# Redesigning a minibinder against a DUF1795 protein

The target was a DUF1795 domain-containing protein from Alteromonadales, or possibly one domain of it.

Target sequence: MKAIISLLLAIIPSTASSHDLAEYPKSICTESDLTLKIVDVSYCVPKNTLDKVDFLGLNSHTVTISNGEDELTIGLNPPNIAISNLHKKFNVSVHDFFLGLYRNTLKTEKLALIKQAFDINESNKMKVYKKGNLFAFTITGSNIDYDRVYLNKIGSDIIYQITGEYDDKQLLEILARITY

Starting minibinder sequence: MKIRLIKDADDEEAWALLLREGRKKFKDGSSENNEKFARIFNRVENARENGRLYVAEDDDGRIIIIIPEED

This is the structural model for those sequences.
């Protein structure tokens, strides 16, 4: 028993906890940053980088940040809006829906159509970043109108969506500015 | 093109189409656009729950249009 447990522990402490998941970036927020609050999510920005911040809705569920022509929208999106309640059609959680979409494990003959609805194709790639129970499901690429991040915690139906035009380096910076 | 009542087997494809068309029309995820899409989504869900949701199929049997019918 101990030898089996020790072997499993020796295998488990490799440099990555999973082959297909990335580590969520470490925070780059500083005390001099402006902190924008979107319900339970905080986003930190250097004070001198903002031209405009729009709070939309009575409860400030969505914030649009502008710097010149670049726009970033961060908002709480219920699953009926963010994913058309597709997780319910598969009888899975929001987390398991996104992870199944990423791993191609959703039980359907229509997986290609579902992935197309999320712009997951050869020109765009889905990546998954993890920190504890927090997951960032990201879809970015050259054949997409807007790049997207879906933030979700295991056990929650709450989805935050981050929409804009950003490359892979900018995506990592965006994730590093999120506290959730 | 054939118009028919939606079946349970169509739901995954139909809701994926709804999402794709909604994102094309309401693309930035703003609160205003989310409210517009939510109204459309609610019409479609209501029609589905009450047996009034139709789909249009092309000749290959792919769903190309979602048609919520009023009472």
């Amino acid at each position: 028993m101990k030898a089996i447990i020790s072997l499993l522990l020796a295998i488990i402490p490799s440099t990555a906890s999973s082959h297909d998941l990335a580590e969520y970036p470490k925070s780059i927020c500083t005390e001099s940053d402006l902190t924008l609050k979107i319900v339970d999510v905080s986003y930190c920005v250097p004070k001198n980088t903002l031209d405009k911040v729009d709070f939309l809705g009575l409860n400030s569920h969505t914030v649009t940040i502008s710097n010149g022509e670049d726009e970033l929208t961060i908002g709480l999106n219920p699953p009926n809006i963010a994913i058309s309640n597709l997780h319910k059609k598969f009888n899975v959680s929001v987390h398991d829906f996104f992870l199944g979409l990423y791993r191609n494990t959703l039980k359907t003959e229509k997986l290609a159509l579902i992935k197309q609805a999320f712009d997951i194709n050869e020109s765009n790639k889905m990546k998954v970043y993890k920190k504890g129970n927090l997951f960032a499901f990201t879809i970015t690429g050259s054949n997409i109108d807007y790049d997207r991040v879906y933030l979700n915690k295991i056990g929650s139906d709450i989805i935050y969506q981050i929409t804009g035009e950003y490359d892979d380096k900018q995506l990592l910076e965006i994730l590093a500015r999120i506290t959730y | 093109m054939k118009i028919r009542l939606i079946k349970d087997a169509d739901d995954e494809e139909a809701w994926a189409l709804l999402l794709r068309e909604g994102r094309k029309k309401f693309k930035d995820g703003s609160s205003e656009n989310n409210e517009k899409f939510a109204r459309i989504f609610n019409r479609v869900e209501n029609a589905r729950e009450n047996g009034r949701l139709y789909v249009a199929e092309d000749d290959d049997g792919r769903i190309i249009i979602i048609i919520p019918e009023e009472d």

All structures and binding effects here came from computation, so they are plausible estimates rather than measurements.

Round 1. The substitutions D11→Y and S31→Y were together predicted to diminish binding. In the starting design, D11 in the binder's first helix lay against the target's K89, while S31 in the second helix touched the target's L56 and hydrogen-bonded to its backbone. The variant could not be placed reliably, so its contacts were unknown. Losing an acid beside a lysine may have hurt, as may crowding a small residue's spot with a ring. The starting design was kept.

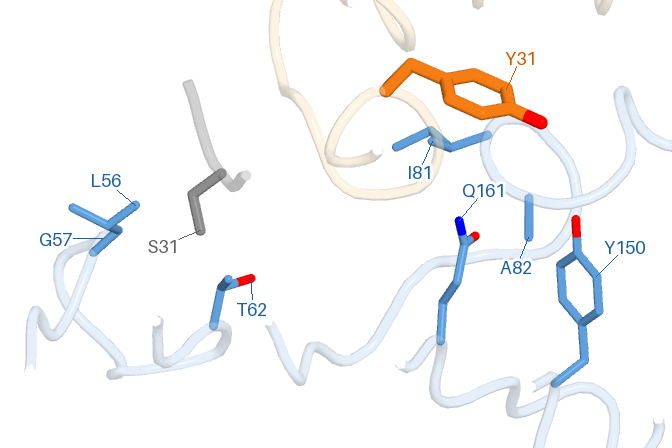
S31→Y laid onto the earlier design's pose near the target's L56, G57 and T62, with the old side chain in gray, the new one in orange and target residues in blue. Here and below, any dashes link polar atoms that lie close in one sampled model; some don't hold up in repeat predictions, and the text doesn't count them.

Round 2. With L19→M, F37→T and F41→Y, predicted affinity was lower. The binder's L19 had sat against the target's I83, S84 and F118. On the second helix, F37 had covered the target's I81, and F41 had rested on N80, S84 and N85. No trustworthy complex emerged. Threonine offers far less nonpolar surface than phenylalanine, and tyrosine adds a hydroxyl that needs room and a partner, but the loss could not be assigned to any one substitution.

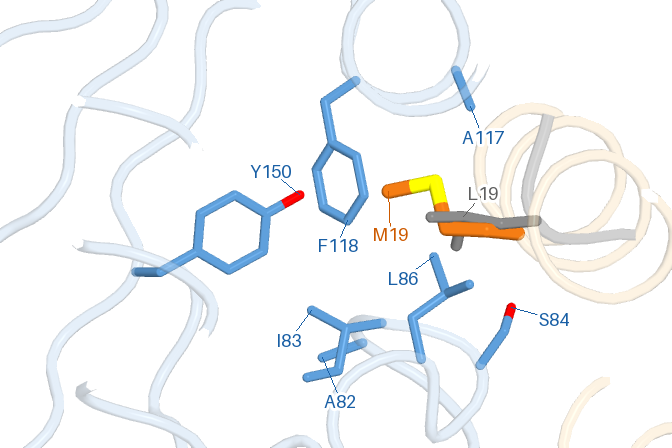
L19→M with the target's I83, S84, L86 and F118.

Round 3. Combining K27→A with F41→W was computed to be strongly unfavorable. K27, in the loop joining the binder's helices, had leaned on the target's Y146, and alanine has little reach for such a contact. Tryptophan, meanwhile, may have been too large for the place F41 filled beside the target's N80, S84 and N85. Both explanations remained guesses, because the variant's position on the target was uncertain.

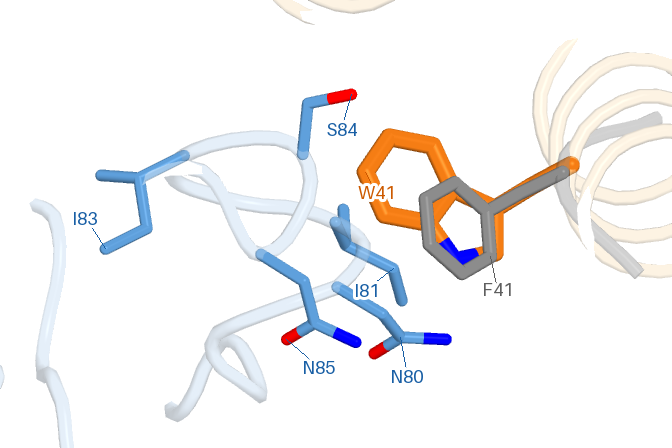
F41→W superimposed on the earlier design's pose, beside the target's N80, S84 and N85.

Round 4. D11→V, R23→K and E45→W together gave a much lower predicted affinity. R23, in the binder's first helix, had formed a salt bridge with the target's D119 and a hydrogen bond to the backbone of A117, while lying against the like-charged R148. Lysine keeps the charge but lacks arginine's flat guanidinium group, which can donate hydrogen bonds in several directions. Valine also removed the acid near the target's K89, and tryptophan added bulk where E45 had only grazed N85 and K89. With no dependable model, these possible costs could not be separated.

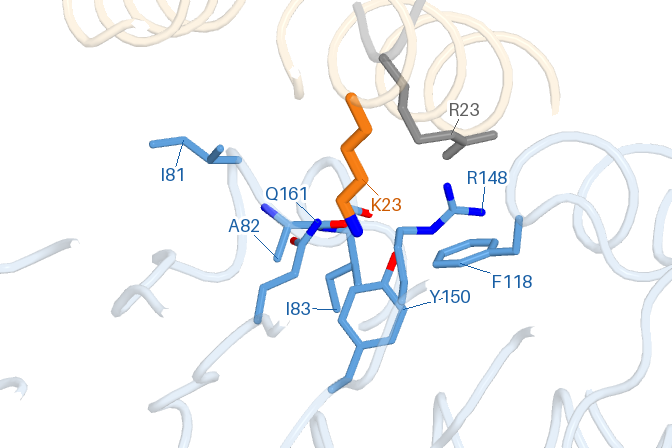
R23→K laid onto the earlier design's pose, with the target's F118, R148 and Y150.

Round 5. On its own, E13→S was predicted to diminish binding sharply. This first-helix glutamate had made a salt bridge with the target's K110 and rested against L113. Serine is uncharged, much shorter and less inclined to form a helix. The variant found no convincing placement, but since nothing else had changed, the result suggested that the glutamate's charge, reach or both mattered.

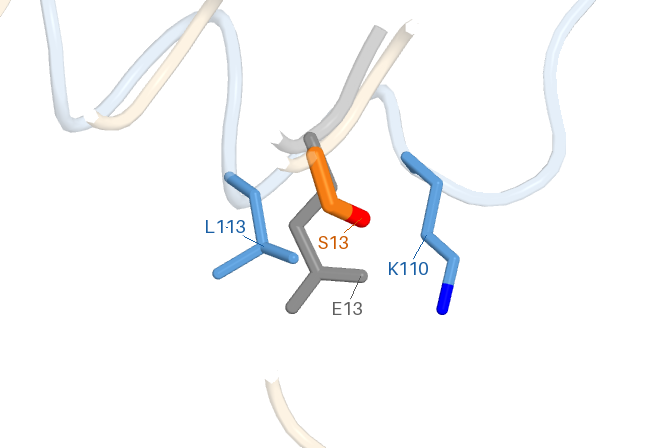
E13→S overlaid on the earlier design's pose, next to the target's K110 and L113.

Round 6. The pair L19→V and K25→M was predicted to boost binding. The binder's V19 kept leucine's contacts with the target's I83 and F118 but no longer touched S84, and position 25 had no consistent contact before or after. Elsewhere, the binder's R23 gained a backbone hydrogen bond with Y146, while W15 lost its hydrogen bond with S84 and its contact with L86, and N34 lost its bond to N77. A smaller hydrophobe may have let the helix settle differently, though this mixed exchange did not clearly explain the gain. Both substitutions were carried forward in the best design so far.

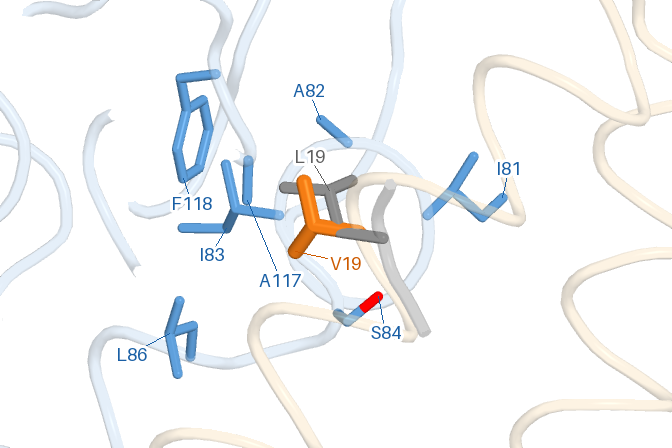
L19→V among the target's I83, S84, L86, A117 and F118.

Round 7. Predicted affinity rose again with G29→Q. Glycine, in the binder's loop, had offered only a backbone hydrogen bond with the target's T62. Glutamine kept that bond and reached onto the target's strands, lying against T73 and Q161 and hydrogen-bonding to their backbones, as well as to N77 and T163. The binder's V19 also picked up contact with L86 and a backbone hydrogen bond with S84. An amide can both donate and accept hydrogen bonds, which probably suited this polar patch. Q29 was kept.

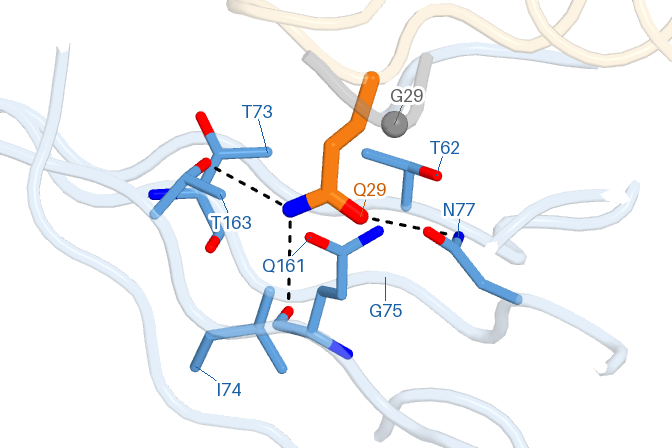
G29→Q with the target's T62, T73, N77, Q161 and T163.

Round 8. Making F26→L and I64→V together was computed to be favorable. In the binder's loop, F26 had rested on the target's I81, whereas leucine only brushed I81 and Y146. Position 64, in the binder's third strand, had no lasting contact with the target in either form, and the binder's Q29 lost its hydrogen bond to the T73 backbone. The contacts did not account for the improvement, which may have come from packing within the binder. Both substitutions joined the best design so far.

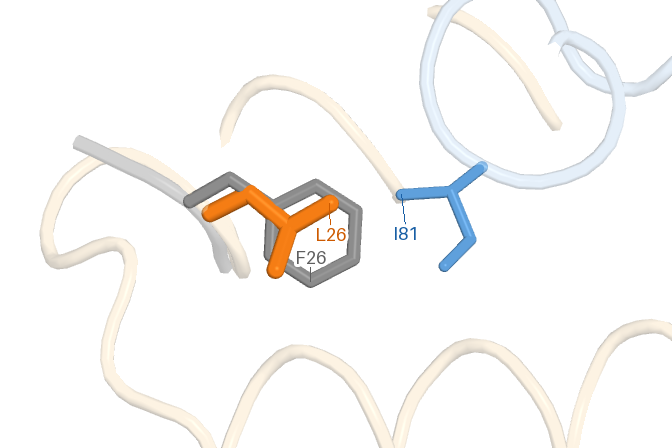
F26→L beside the target's I81.

Round 9. D11→E, E12→I and S31→P were jointly predicted to boost binding. The binder's D11 by then had a salt bridge with the target's K89, and E11 preserved it. I12 gave up glutamate's hydrogen bond to T108, kept the contact with F90 and added K110 and I114, a largely nonpolar setting that plausibly suited it. S31 had drifted out of regular contact, but proline lay against the target's L56 and G57, and its compact ring may also have steadied the start of the second helix. The binder's L26 settled onto I81 and K27 gained a backbone hydrogen bond with T163, although W15 lost contact with L86 and Q29 its bond to N77. All three substitutions were retained, with their individual shares unknown.

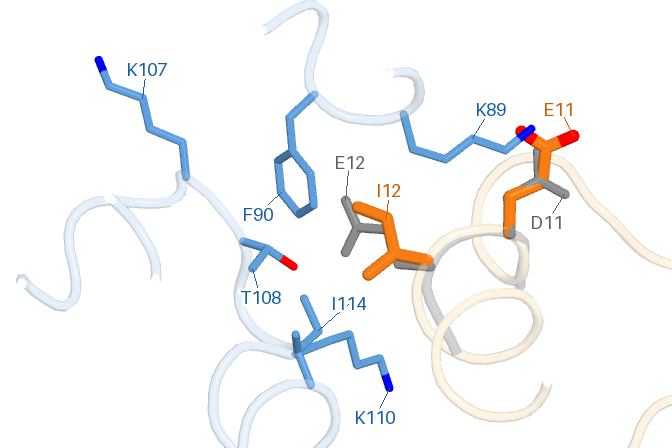
E12→I and D11→E with the target's K89, F90, T108, K110 and I114.

Round 10. R20→E with I66→L left predicted affinity about the same. The binder's E20 lay against the target's A117 just as arginine had, suggesting that this contact did not need a positive charge. Position 66, in a loop, made no stable contact with either side chain. The binder's R23 gained contact with F118 and Q29 recovered its bond to N77, but Q29 lost its backbone bond with T62 and P31 slipped off L56. The best design so far stayed as it was.

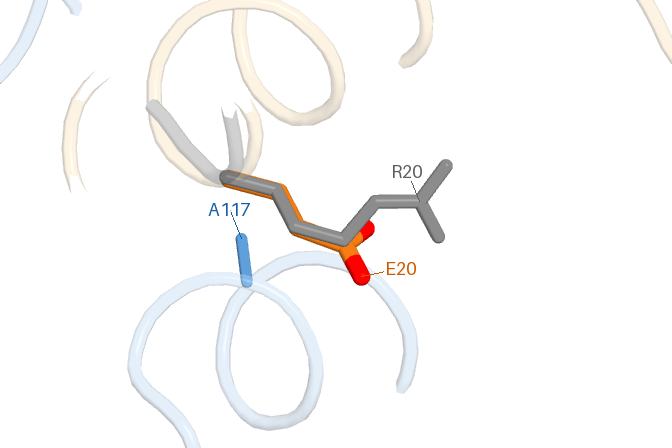
R20→E next to the target's A117.

Round 11. Predicted affinity fell steeply with E13→R and F37→T, and no reliable complex was obtained. Arginine put a positive charge where the binder's glutamate had paired with the target's K110, and threonine removed the ring that had covered I81. Charge repulsion would fit the earlier result for E13→S. However, F37→T had also appeared in an unfavorable variant, so both may have contributed.

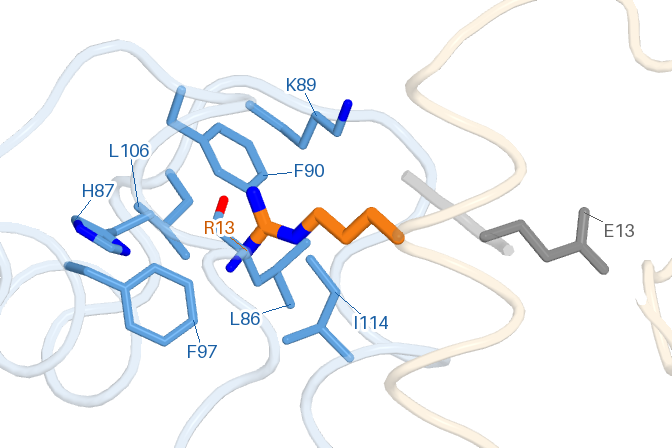
E13→R laid onto the earlier design's pose, with the target's K89, F90, L106 and I114.

Round 12. The loop substitutions K27→N and Q29→S were computed to be highly unfavorable. The binder's K27 had touched the target's Y146 and shared a backbone hydrogen bond with T163, while Q29 had reached T73, Q161 and T163. Both replacements were polar but shorter. The modelled placement was too uncertain to show new contacts, though serine seemed unlikely to span the distance that glutamine had covered.

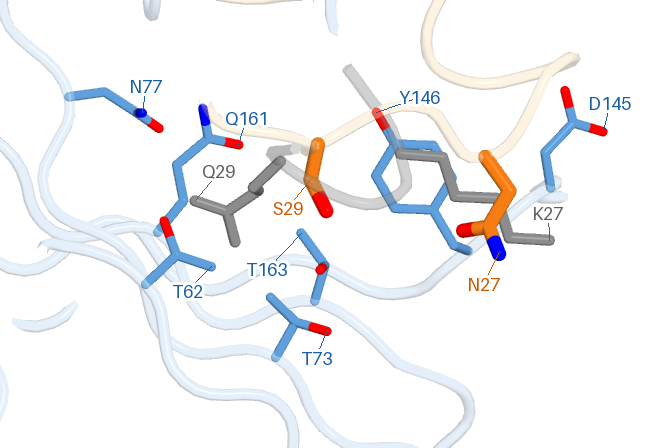
Q29→S and K27→N superimposed on the earlier design's pose, with the target's T73, Y146, Q161 and T163.

Round 13. R20→N combined with F41→Y was predicted to diminish binding greatly, and the variant had no well-defined position on the target. Asparagine is short and a poor helix former, so it may have disturbed the stretch of binder facing the target's A117. Tyrosine again altered the ring resting on N80, S84 and N85. Every variant that changed F41 had fared worse, although each had carried other substitutions too.

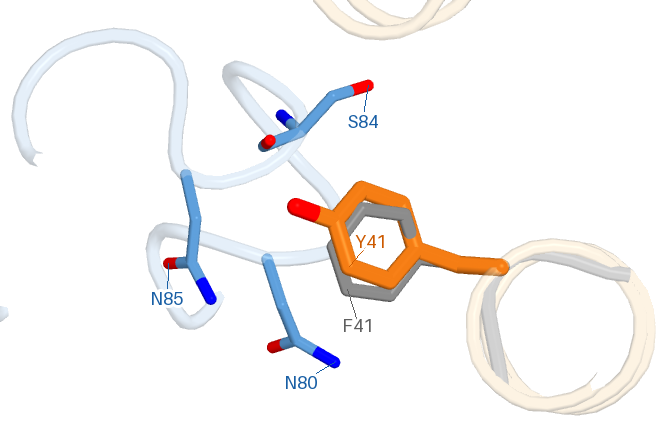
F41→Y overlaid on the earlier design's pose, near the target's N80, S84 and N85.

Round 14. K27→R was computed to be roughly neutral. The binder's arginine kept lysine's contact with the target's Y146 and the backbone hydrogen bond with T163. It also added a hydrogen bond to the backbone of D145 and a salt bridge with E165. Polar contacts near a surface compete with water, which may be why these additions brought no clear benefit. K27 stayed.

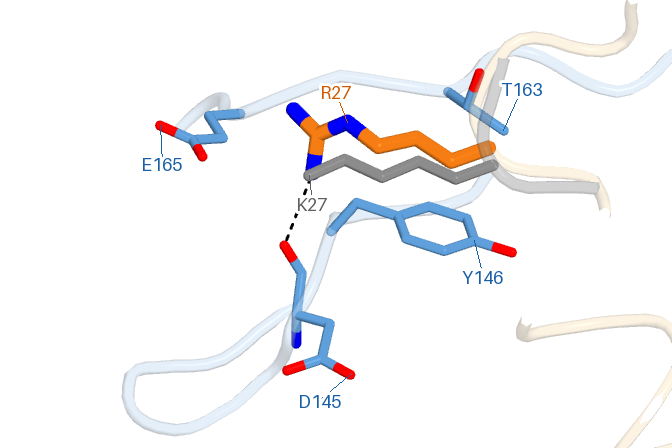
R27 from the K27→R substitution, with the target's D145, Y146, T163 and E165.

Round 15. With R20→L alone, predicted affinity was far lower. The binder's R20 had simply rested on the target's A117, a contact that leucine might have been expected to suit, yet the variant yielded no credible complex. The contacts did not explain this. Since glutamate had been tolerated and the asparagine variant had fared badly, the position may prefer a long side chain with a charged tip.

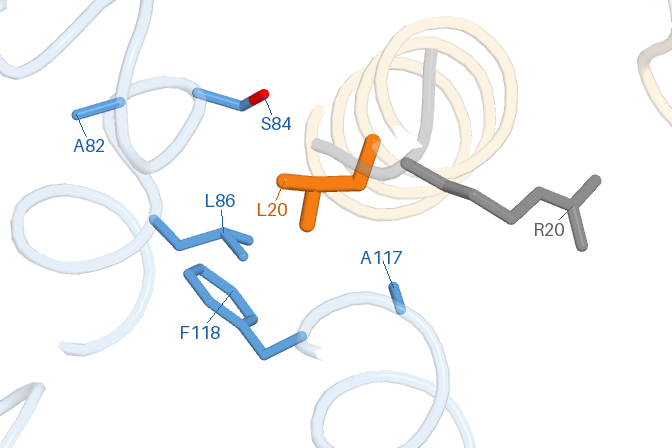
R20→L laid onto the earlier design's pose, with the target's L86, A117 and F118.

Round 16. E11→K together with P31→K was computed to be unfavorable. The binder's K11 lost the salt bridge and only skimmed the target's K89, as might be expected of like charges. K31 made just glancing contact with G57 and L58, where proline had sat against L56 and G57. The binder also lost the contact between L26 and I81, along with the backbone hydrogen bonds from V19 to S84 and from K27 to T163, suggesting a broader loosening. E11 and P31 were kept.

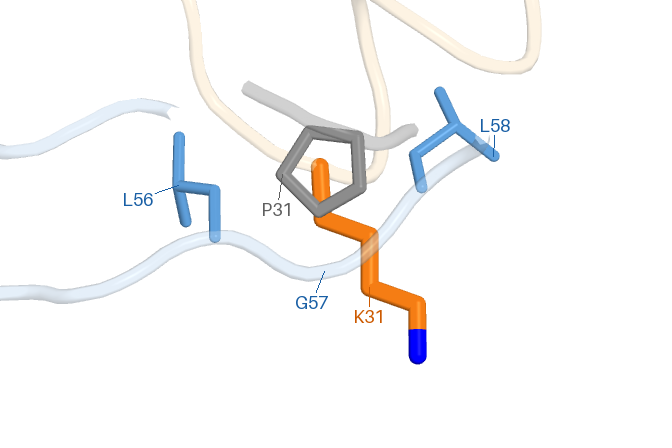
P31→K beside the target's L56, G57 and L58.

Round 17. K27→Q and D28→K made little difference to predicted affinity. The binder's Q27 still lay against the target's Y146, though without the backbone hydrogen bond to T163. Position 28 traded faint contacts with L56, T62 and T73 for an equally faint one with E71, and Q29 lost its backbone bond with T62. Lysine, arginine and glutamine had all been tolerated at 27, hinting that length mattered more than charge. Neither substitution was adopted.

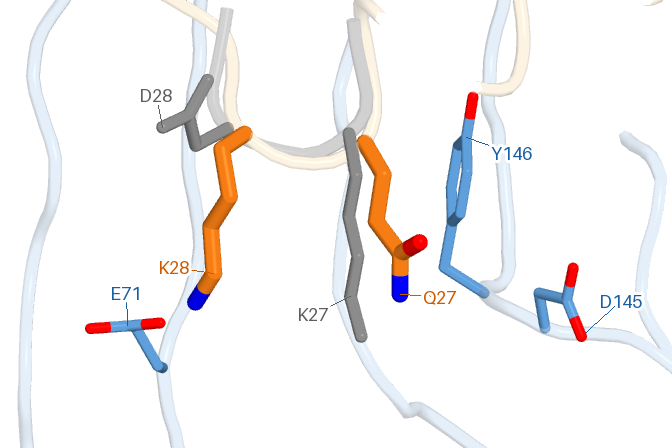
K27→Q and D28→K with the target's E71, D145 and Y146.

The best design overall was the one from round 9, carrying D11→E, E12→I, L19→V, K25→M, F26→L, G29→Q, S31→P and I64→V. Its predicted affinity was far higher than that of the starting design, and its interface was modelled with confidence.

Final sequence: MKIRLIKDADEIEAWALLVREGRKMLKDQSPENNEKFARIFNRVENARENGRLYVAEDDDGRIVIIIPEED

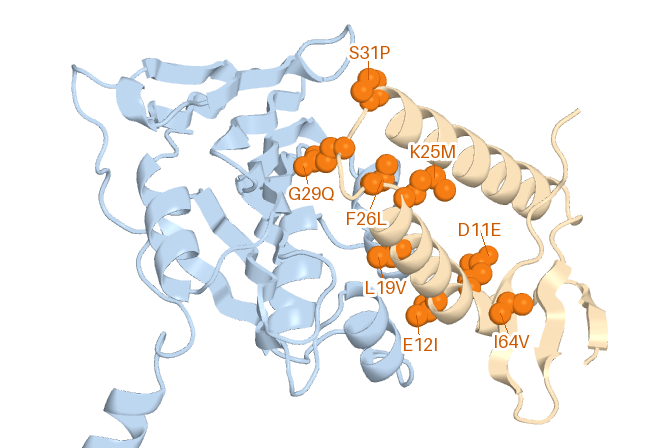
The whole final complex, with the target in pale blue, the binder in pale orange and the side chains that differ from the start as orange spheres.

Against this target, the predictions favored a first helix that combined acids with nonpolar packing. The binder's E11 and E13 paired with the target's K89 and K110, with the clearest evidence for E13. Compact hydrophobes at 12 and 19 met the target's F90 and I114, and I83, L86 and F118, respectively. The binder's W15 rested on S84 and K89, and R23 linked D119 to the A117 backbone. Position 20 appeared to want a long, charged side chain of either sign.

In the binder's loop, the predictions favored glutamine at 29, bonding to the target's polar strands, and a long side chain at 27 against Y146. The preferred second helix had proline at 31 against the target's L56 and G57, and phenylalanines at 37 and 41 over I81 and the N80, S84 and N85 patch.

The clearest things to avoid were serine at 13 and leucine at 20, each predicted to be very costly on its own. Evidence from combined substitutions also argued, less firmly, against losing the acid at 11, placing positive charge at 13, replacing R23, shortening 27 or 29, putting large side chains at 31, and changing F37 or F41.